# Designing a minibinder against CheB

The target is the chemotaxis response regulator protein-glutamate methylesterase CheB from an Omnitrophica bacterium.

Target sequence: MMIKKILVIDDDATSVHLMQARLKEKGFEVIVANDGDVGLEKASVINPDLIILDVEMPRMNGYTFMTALKKDEKLKSTRVIVLTSNKDTAPIFARKGIKVYLIKPVDFDKLFEAIDMMSQLS

Starting binder: EPSLPTQIVMFRPQIAGIAADVAQLEREKAAPGSKLSKADLQYIIVRLRKLIAKDYRKIARAQAEIRRQQ

The two are predicted to dock like this:
């Protein structure tokens, strides 16, 4: 299925601005949220094709976000790429069905490859 | 952004949810025939307990700030 609408959930304004610019340049519609709780609210409203999710956020961490996402019948099938500063957290997300992890700082070539691959799934 | 008392209320269900997952993983680790090794399960449990510890520290930090404002 084609990916057009991407929700970026990350509390770091610099990372968000950079990611927004690069994704918009590629033609994606980009919506942003600065924490997992806001991200979950926005996901329910906009029904994104892809979520790019940071792990560590001040109020709702990425693990709790994934737990809530998977309990929502409408959102549980949403495609997710996890961004992490440390590979050590990848196994906790594998049990939430996440298969794509990228290490910060983001390599955009790898991000676009991952998005292309996820566009071909289904 | 939610108030500090509201944030504290949000952290408690997060901790409870992660703790429930830890309890499930402890049961898997004790059970015969688990698909993951005991070491792999223990590694995940440790990572989840670190998330719980972070949430407790956020509660403590928020409580200290509320006291400072009083």
């Amino acid at each position: 299925m084609m990916i057009k609408k991407i929700l970026v959930i990350d509390d770091d304004a610099t990372s968000v601005h950079l990611m927004q610019a690069r994704l918009k340049e590629k033609g994606f519609e980009v919506i942003v949220a600065n924490d997992g709780d806001v991200g979950l609210e926005k996901a329910s409203v906009i029904n994104p094709d892809l979520i790019i999710l940071d792990v560590e956020m001040p109020r709702m961490n990425g693990y709790t976000f994934m737990t809530a996402l998977k309990k929502d019948e409408k959102l549980k099938s949403t495609r997710v790429i996890v961004l992490t500063s440390n590979k050590d957290t990848a196994p906790i997300f594998a049990r939430k069905g996440i298969k794509v992890y990228l290490i910060k700082p983001v390599d955009f070539d790898k991000l676009f490859e991952a998005i292309d691959m996820m566009s071909q799934l289904s | 952004e939610p108030s500090l008392p509201t944030q504290i209320v949000m952290f408690r269900p997060q901790i409870a949810g992660i703790a429930a997952d830890v309890a499930q993983l402890e049961r898997e680790k004790a059970a015969p025939g688990s698909k993951l090794s005991k070491a792999d399960l223990q590694y995940i449990i440790v990572r989840l307990r670190k998330l719980i510890a972070k949430d407790y520290r956020k509660i403590a930090r928020a409580q200290a700030e509320i006291r400072r404002q009083q």

All structures and binding effects described here come from computed models of the complex, not from measurements.

1. What does Glu1Asp + Ile44Phe + Leu51Ile + Lys54Gly do to the starting binder, our first baseline? The binder's Glu1, in a loop, and Lys54, in helix 2, form salt bridges with the target's Arg59 and Glu56, respectively. Also in helix 2, Ile44 rests on the target's Pro91 and Arg95, and Leu51 on its Tyr63. Predicted affinity falls sharply. Asp1, Phe44 and Ile51 keep the old partners, but Gly54 loses its salt bridge and the binder's Tyr43 loosens its hold on the target's Asp88. New contacts with the target's Asn61 apparently do not compensate.

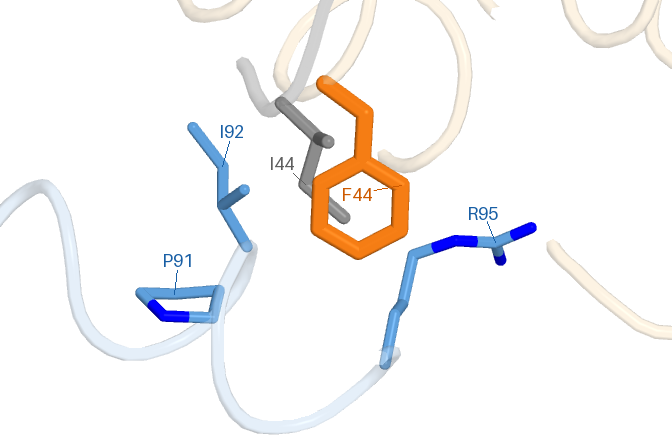
Ile44Phe beside the target's Pro91, Ile92 and Arg95, with the old side chain gray, the new one orange and target residues blue. Each close-up shows one of several predicted models, with close polar atoms joined by dashes; the discussion ignores those that don't recur across predictions.

2. How does Glu1Tyr + Gln14Leu + Asp21Thr + Ile44Trp fare? Besides positions 1 and 44, this changes helix 1, where Gln14 hydrogen-bonds to the target's Thr64 and Arg59 backbone, and Asp21 bonds to the target's Tyr63 and pairs with its Lys96. The predicted effect is strongly negative, and the mutant cannot be placed reliably. Lost polar bonds could be responsible, as could the bulk of tryptophan.

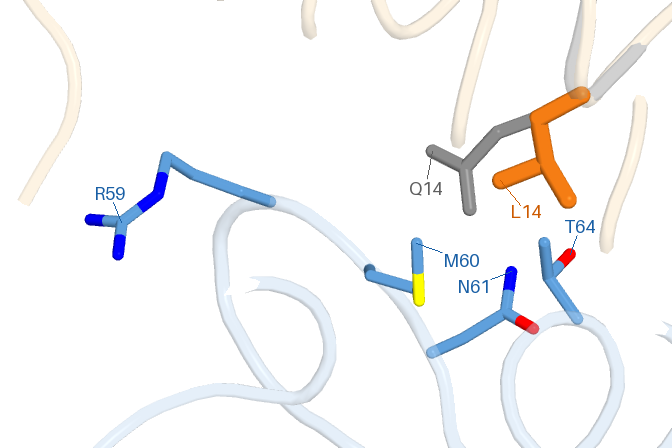
Gln14Leu, overlaid on the baseline's pose, near the target's Arg59, Met60, Asn61 and Thr64.

3. What happens with Lys58Arg? The binder's Lys58, in helix 2, lies against the target's Pro58 and hydrogen-bonds to the loop backbone there and at Met57. The mutant is predicted to bind far more weakly. Arginine keeps the Pro58 contacts but loses the Met57 bond, and contacts along the binder's helix 1 shift. Preserving the charge seems insufficient here, though these changes hardly explain so large a drop.

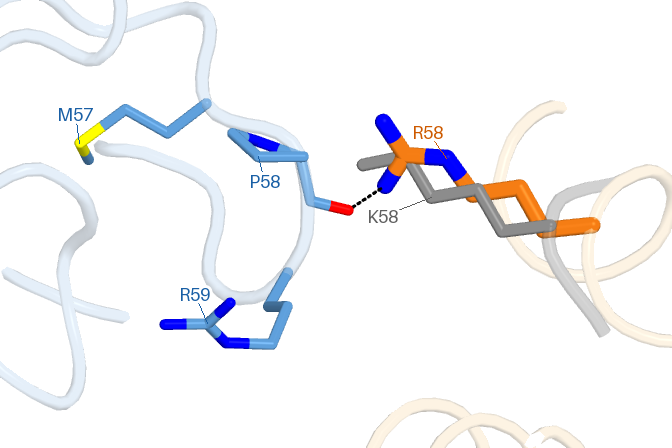
Lys58Arg beside the target's Met57, Pro58 and Arg59.

4. What is the effect of Pro2Trp? Pro2, in the binder's opening loop, touches the target's Arg59. The mutation is expected to hurt. Tryptophan adds a hydrogen bond to the target's Asp37, but the binder's Gln7, Met10 and Gln14 lose contact with the target's Arg59, Asp37 and Met60, respectively. The large ring may win its own contacts at the expense of helix 1.

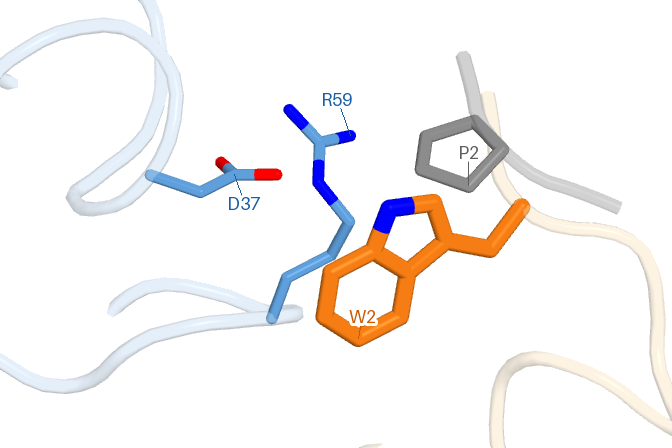
Pro2Trp with the target's Asp37 and Arg59.

5. What comes of Phe11Leu + Ile18Asn + Ile44Leu + Asp55Lys? In helix 1, Phe11 lies against the target's Arg59 and Ile18 against its Tyr63. In helix 2, Ile44 meets the target's Pro91 and Arg95, while Asp55 only grazes its Asn61. The modelled interface deteriorates badly, leaving no trustworthy arrangement. Putting a polar asparagine against the tyrosine ring is one plausible cause among several.

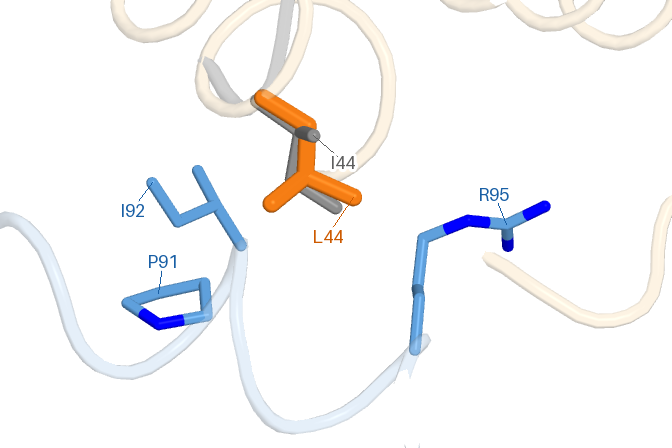
Ile44Leu, overlaid on the baseline's pose, by the target's Pro91, Ile92 and Arg95.

6. Where does Glu1Asp + Asp21Leu + Leu41Ile + Lys54Glu lead? Glu1, Asp21 and Lys54 pair with the target's Arg59, Lys96 and Glu56, and Leu41 in helix 2 brushes its Arg95. Predicted affinity falls steeply, and the binder's position becomes uncertain. Leucine cannot form the salt bridge at position 21, and Glu54 would face another acid, so poorer charge matching is a likely contributor.

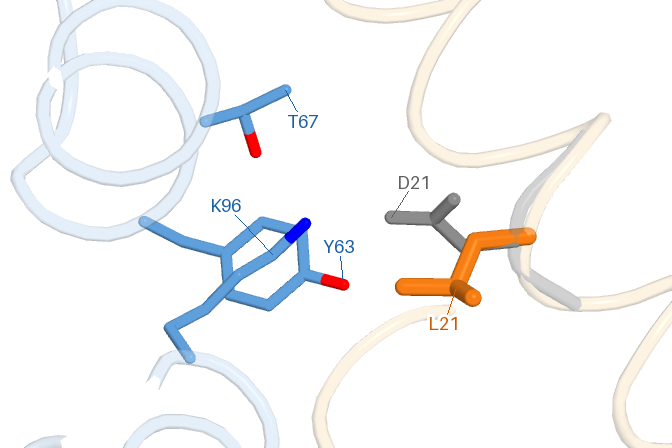
Asp21Leu, overlaid on the baseline's pose, near the target's Tyr63, Thr67 and Lys96.

7. What does Phe11Trp do? The binder's Phe11 sets its ring against the target's Arg59. Predicted affinity is essentially unchanged, so the baseline stays. Tryptophan keeps that contact and adds hydrogen bonds to the target's backbone at Pro58 and Arg59. Either aromatic ring seems to suit the arginine, and extra bonds need not bring a net gain.

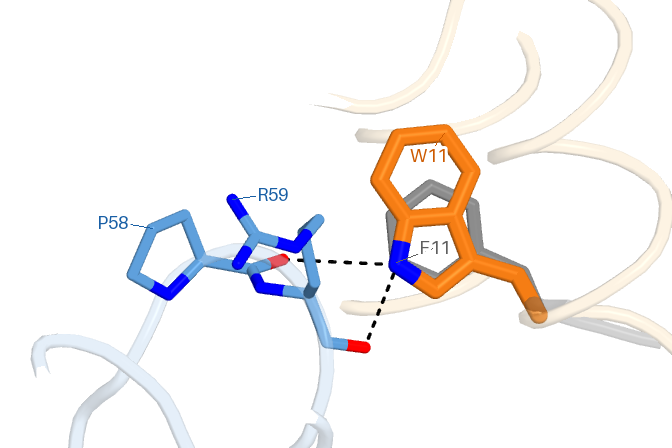
Phe11Trp beside the target's Pro58 and Arg59.

8. How does Phe11His + Gln14Tyr + Glu28Asp + Arg47Tyr compare? Phe11 and Gln14 engage the target's loop around Arg59. Glu28 in helix 1 pairs with the target's Arg95, and Arg47 in helix 2 pairs with its Asp88 and touches Ile92. The mutations are expected to hurt greatly, and no dependable complex emerges. Tyrosine may crowd position 14, or the shorter Asp28 may fall short of its partner.

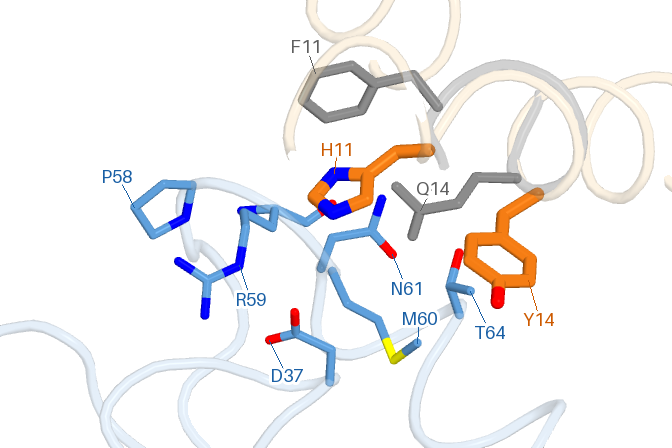
Gln14Tyr and Phe11His, overlaid on the baseline's pose, with the target's Asp37, Pro58 to Asn61, and Thr64.

9. What happens with Arg47Gln? The binder's Arg47 lies against the target's Asp88 and Ile92, forming a salt bridge with the former. The modelled interface improves, and this mutant becomes the baseline. Glutamine still touches Asp88 but gives up the salt bridge. The contacts do not explain the gain, though a smaller, neutral side chain may be easier to accommodate.

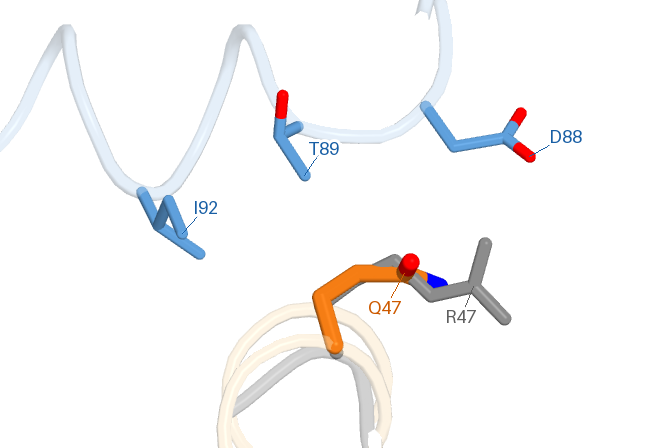
Arg47Gln near the target's Asp88, Thr89 and Ile92.

10. What does Gln14Thr do to this baseline? The binder's Gln14 hydrogen-bonds to the target's Thr64 and Arg59 backbone. The predicted effect is large and negative. Threonine still touches Thr64 but makes neither bond, probably because it lacks the reach of glutamine's amide.

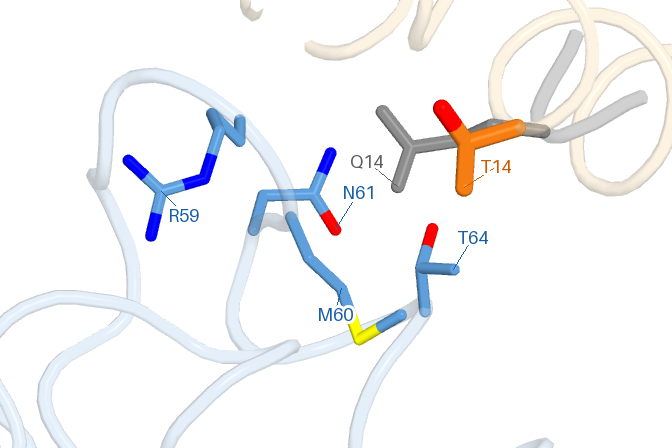
Gln14Thr with the target's Arg59, Met60, Asn61 and Thr64.

11. What is the effect of Asp55Glu? The binder's Asp55 is only just in contact with the target's Asn61. This mutant is predicted to bind more weakly. The longer glutamate hydrogen-bonds to Asn61, and the binder's Leu51 now touches that residue too. These added contacts leave the decline unexplained.

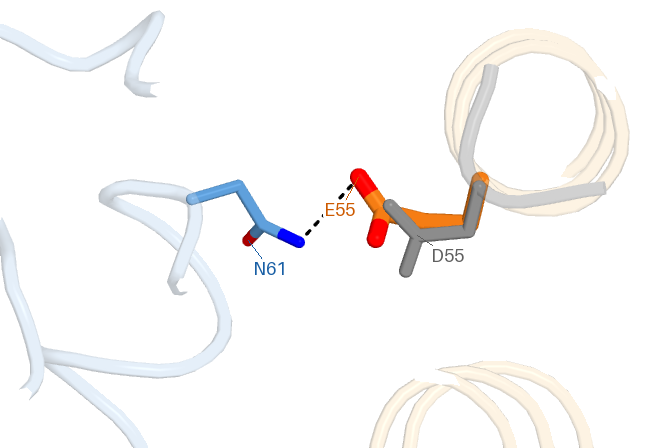
Asp55Glu beside the target's Asn61.

12. How does Lys58His fare? The binder's Lys58 bonds to the target's backbone at Met57 and Pro58. Predicted affinity falls. Histidine scarcely reaches Pro58, and the salt bridge from the binder's Lys54 to the target's Glu56 also disappears. A shorter, mostly neutral ring seems a poor partner for this loop.

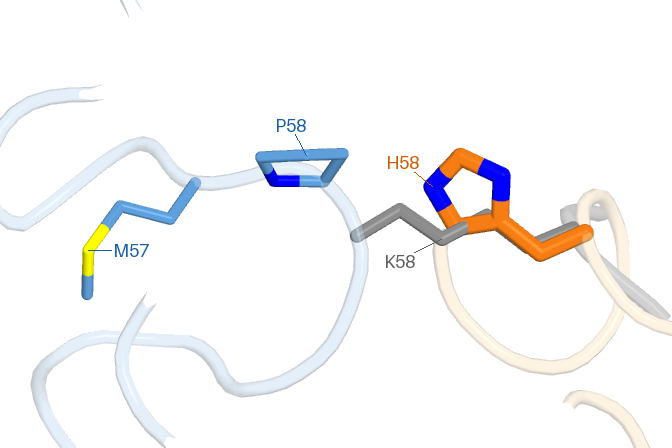
Lys58His near the target's Met57 and Pro58.

13. What comes of Leu36Glu? Leu36, in the binder's helix 2, makes only glancing contact with the target's Arg95. The predicted effect is neutral, and the mutation is not kept. Glutamate forms a salt bridge with Arg95, which may add little because the binder's Glu28 already pairs with that charge.

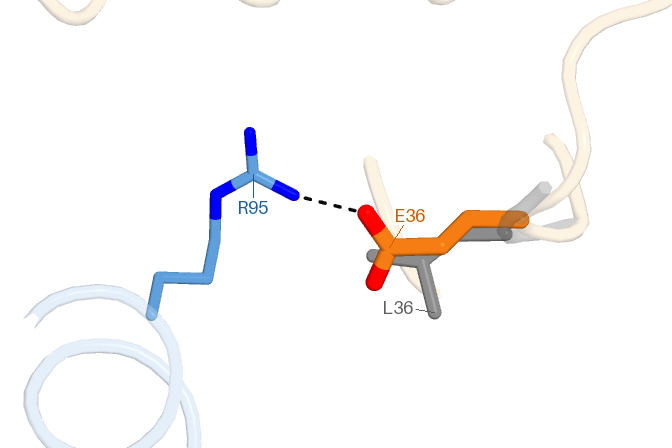
Leu36Glu with the target's Arg95.

14. What does Leu51Asn do? The binder's Leu51 rests against the target's Tyr63. The modelled interface deteriorates severely, with no convincing placement of the binder. Asparagine is similar in size but polar, which suggests that the tyrosine ring needs a hydrophobic neighbor here.

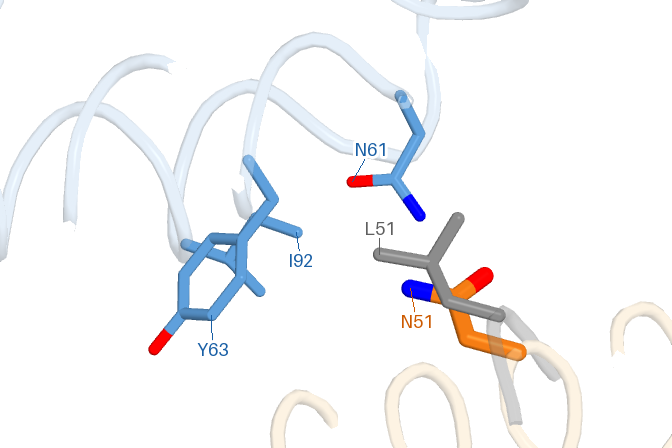
Leu51Asn, overlaid on the baseline's pose, by the target's Asn61, Tyr63 and Ile92.

15. What happens with Lys58Glu? This replaces the binder's hydrogen-bond donor to the target's Met57 and Pro58 backbone. The mutation is expected to hurt. Glutamate finds no lasting partner, and the binder's Lys54 again parts from the target's Glu56. A carboxylate cannot donate hydrogen bonds to backbone carbonyls, which probably contributes.

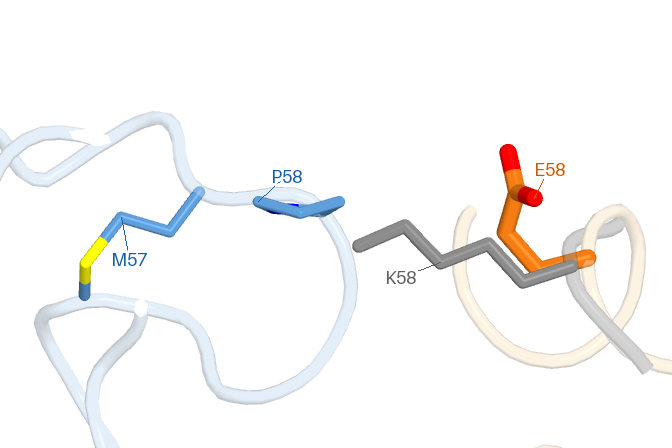
Lys58Glu near the target's Met57 and Pro58.

16. Where does Asp21Leu + Leu48Lys + Asp55Met + Lys58Ala lead? Leu48, in helix 2, touches the target's Tyr63 and Ile92. Asp21 bonds to the target's Tyr63 and Lys96, Asp55 skims its Asn61, and Lys58 holds its loop backbone. Much weaker binding is predicted, with no reliable model of the complex. A charge entering a hydrophobic patch could combine with lost polar bonds to explain this.

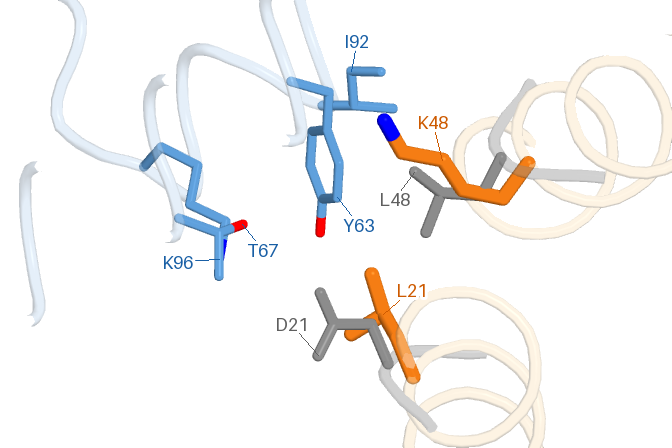
Leu48Lys and Asp21Leu, overlaid on the baseline's pose, with the target's Tyr63, Thr67, Ile92 and Lys96.

17. How does Phe11Trp + Ser37Gly + Ile44Met + Lys58Arg compare? Phe11 meets the target's Arg59, Ile44 its Pro91, Ile92 and Arg95, and Lys58 its Met57 and Pro58. The binder's Ser37, in helix 2, has no regular partner. The mutant is predicted to bind more tightly and becomes the baseline. Trp11 and Arg58 each bond to the target's Pro58 backbone, Met44 keeps the same neighbors, and Gly37 stays clear. The binder's Gln14 gains a bond to the target's Asn61 backbone, and its Asp21 now nestles against Tyr63. Flexible methionine may fit its patch better, but no single mutation can be credited. Tested alone on the starting binder, Phe11Trp is neutral and Lys58Arg strongly unfavorable in the predictions, so context seems to matter.

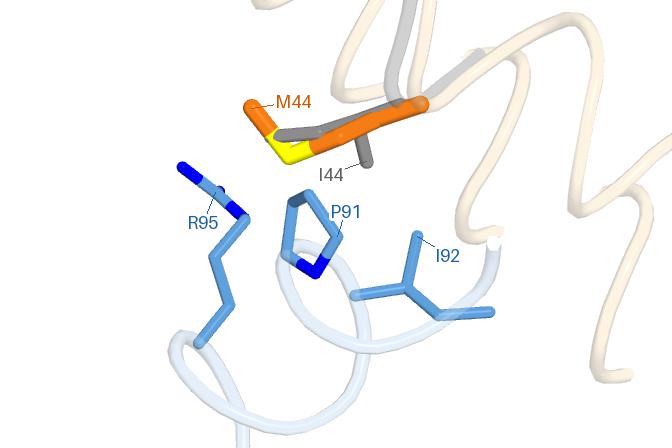
Ile44Met beside the target's Pro91, Ile92 and Arg95.

18. What does Asp21Leu + Met44Val + Gln47Ile + Leu51Ala do? Asp21 and Leu51 both touch the target's Tyr63, and Asp21 also pairs with its Lys96. Met44 covers the target's Pro91, Ile92 and Arg95, and Gln47 now meets both its Asp88 and Ile92. Predicted affinity drops heavily, and the binding mode is unresolved. The smaller valine and alanine may leave gaps, while leucine removes the polar bonds at position 21.

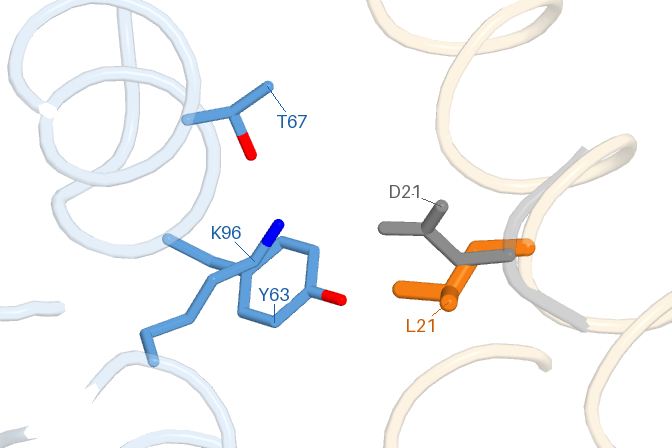
Asp21Leu, overlaid on the baseline's pose, near the target's Tyr63, Thr67 and Lys96.

19. What comes of Glu28Asp + Met44Leu + Leu48Phe + Arg58Val? Glu28 and Met44 both engage the target's Arg95, Leu48 touches its Tyr63 and Ile92, and Arg58 bonds to its Pro58 backbone. The predicted effect is strongly negative, and no credible complex results. Phenylalanine may crowd the hydrophobic patch, and valine's side chain cannot hydrogen-bond, but the causes cannot be separated.

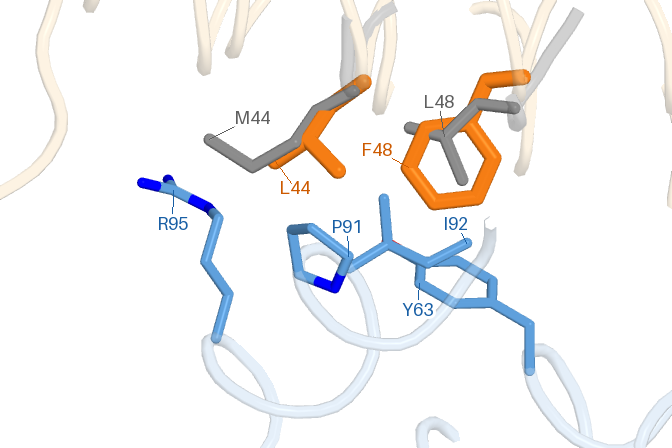
Leu48Phe and Met44Leu, overlaid on the baseline's pose, with the target's Tyr63, Pro91, Ile92 and Arg95.

The best design is mutant 17, carrying Phe11Trp + Ser37Gly + Ile44Met + Arg47Gln + Lys58Arg. Its interface is modelled with confidence, and it is predicted to bind far more tightly than the starting binder.

Final binder: EPSLPTQIVMWRPQIAGIAADVAQLEREKAAPGSKLGKADLQYMIVQLRKLIAKDYRRIARAQAEIRRQQ

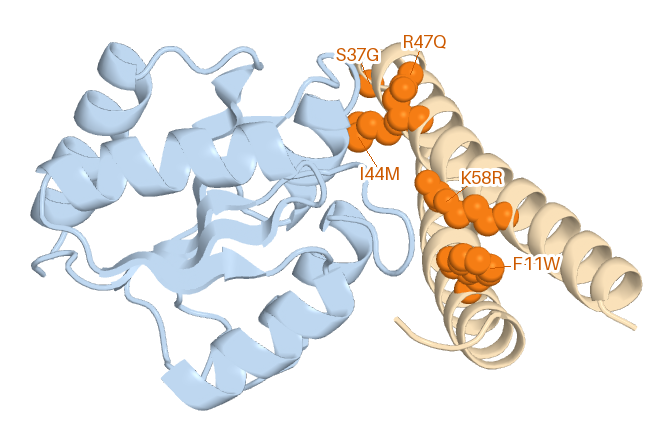
The whole final complex, with the target pale blue, the binder pale orange and side chains that differ from the start as orange spheres.

What does this target want from a binder? The predictions favor hydrophobic side chains over the target's Tyr63, Pro91 and Ile92, supplied by the binder's Ile18, Met44, Leu48 and Leu51, with the most direct evidence for Leu51. Along the target's loop from Met57 to Asn61, they favor an aromatic ring at binder position 11, glutamine at 14 and a long, basic hydrogen-bond donor at 58, where arginine succeeds only alongside other mutations. Opposite the target's Asp88, they prefer neutral Gln47 to arginine, next to the hydrogen-bonding Tyr43. The binder's Glu1, Asp21, Glu28 and Lys54 keep their salt bridges to the target's Arg59, Lys96, Arg95 and Glu56, although none is tested alone.

The predictions argue against shortening the binder's Gln14, making position 51 polar, putting histidine or glutamate at 58, placing tryptophan at 2 or lengthening Asp55. They also give little reason to add a hydrogen bond or salt bridge for its own sake, since the single mutations whose new side chains gain one are neutral or unfavorable.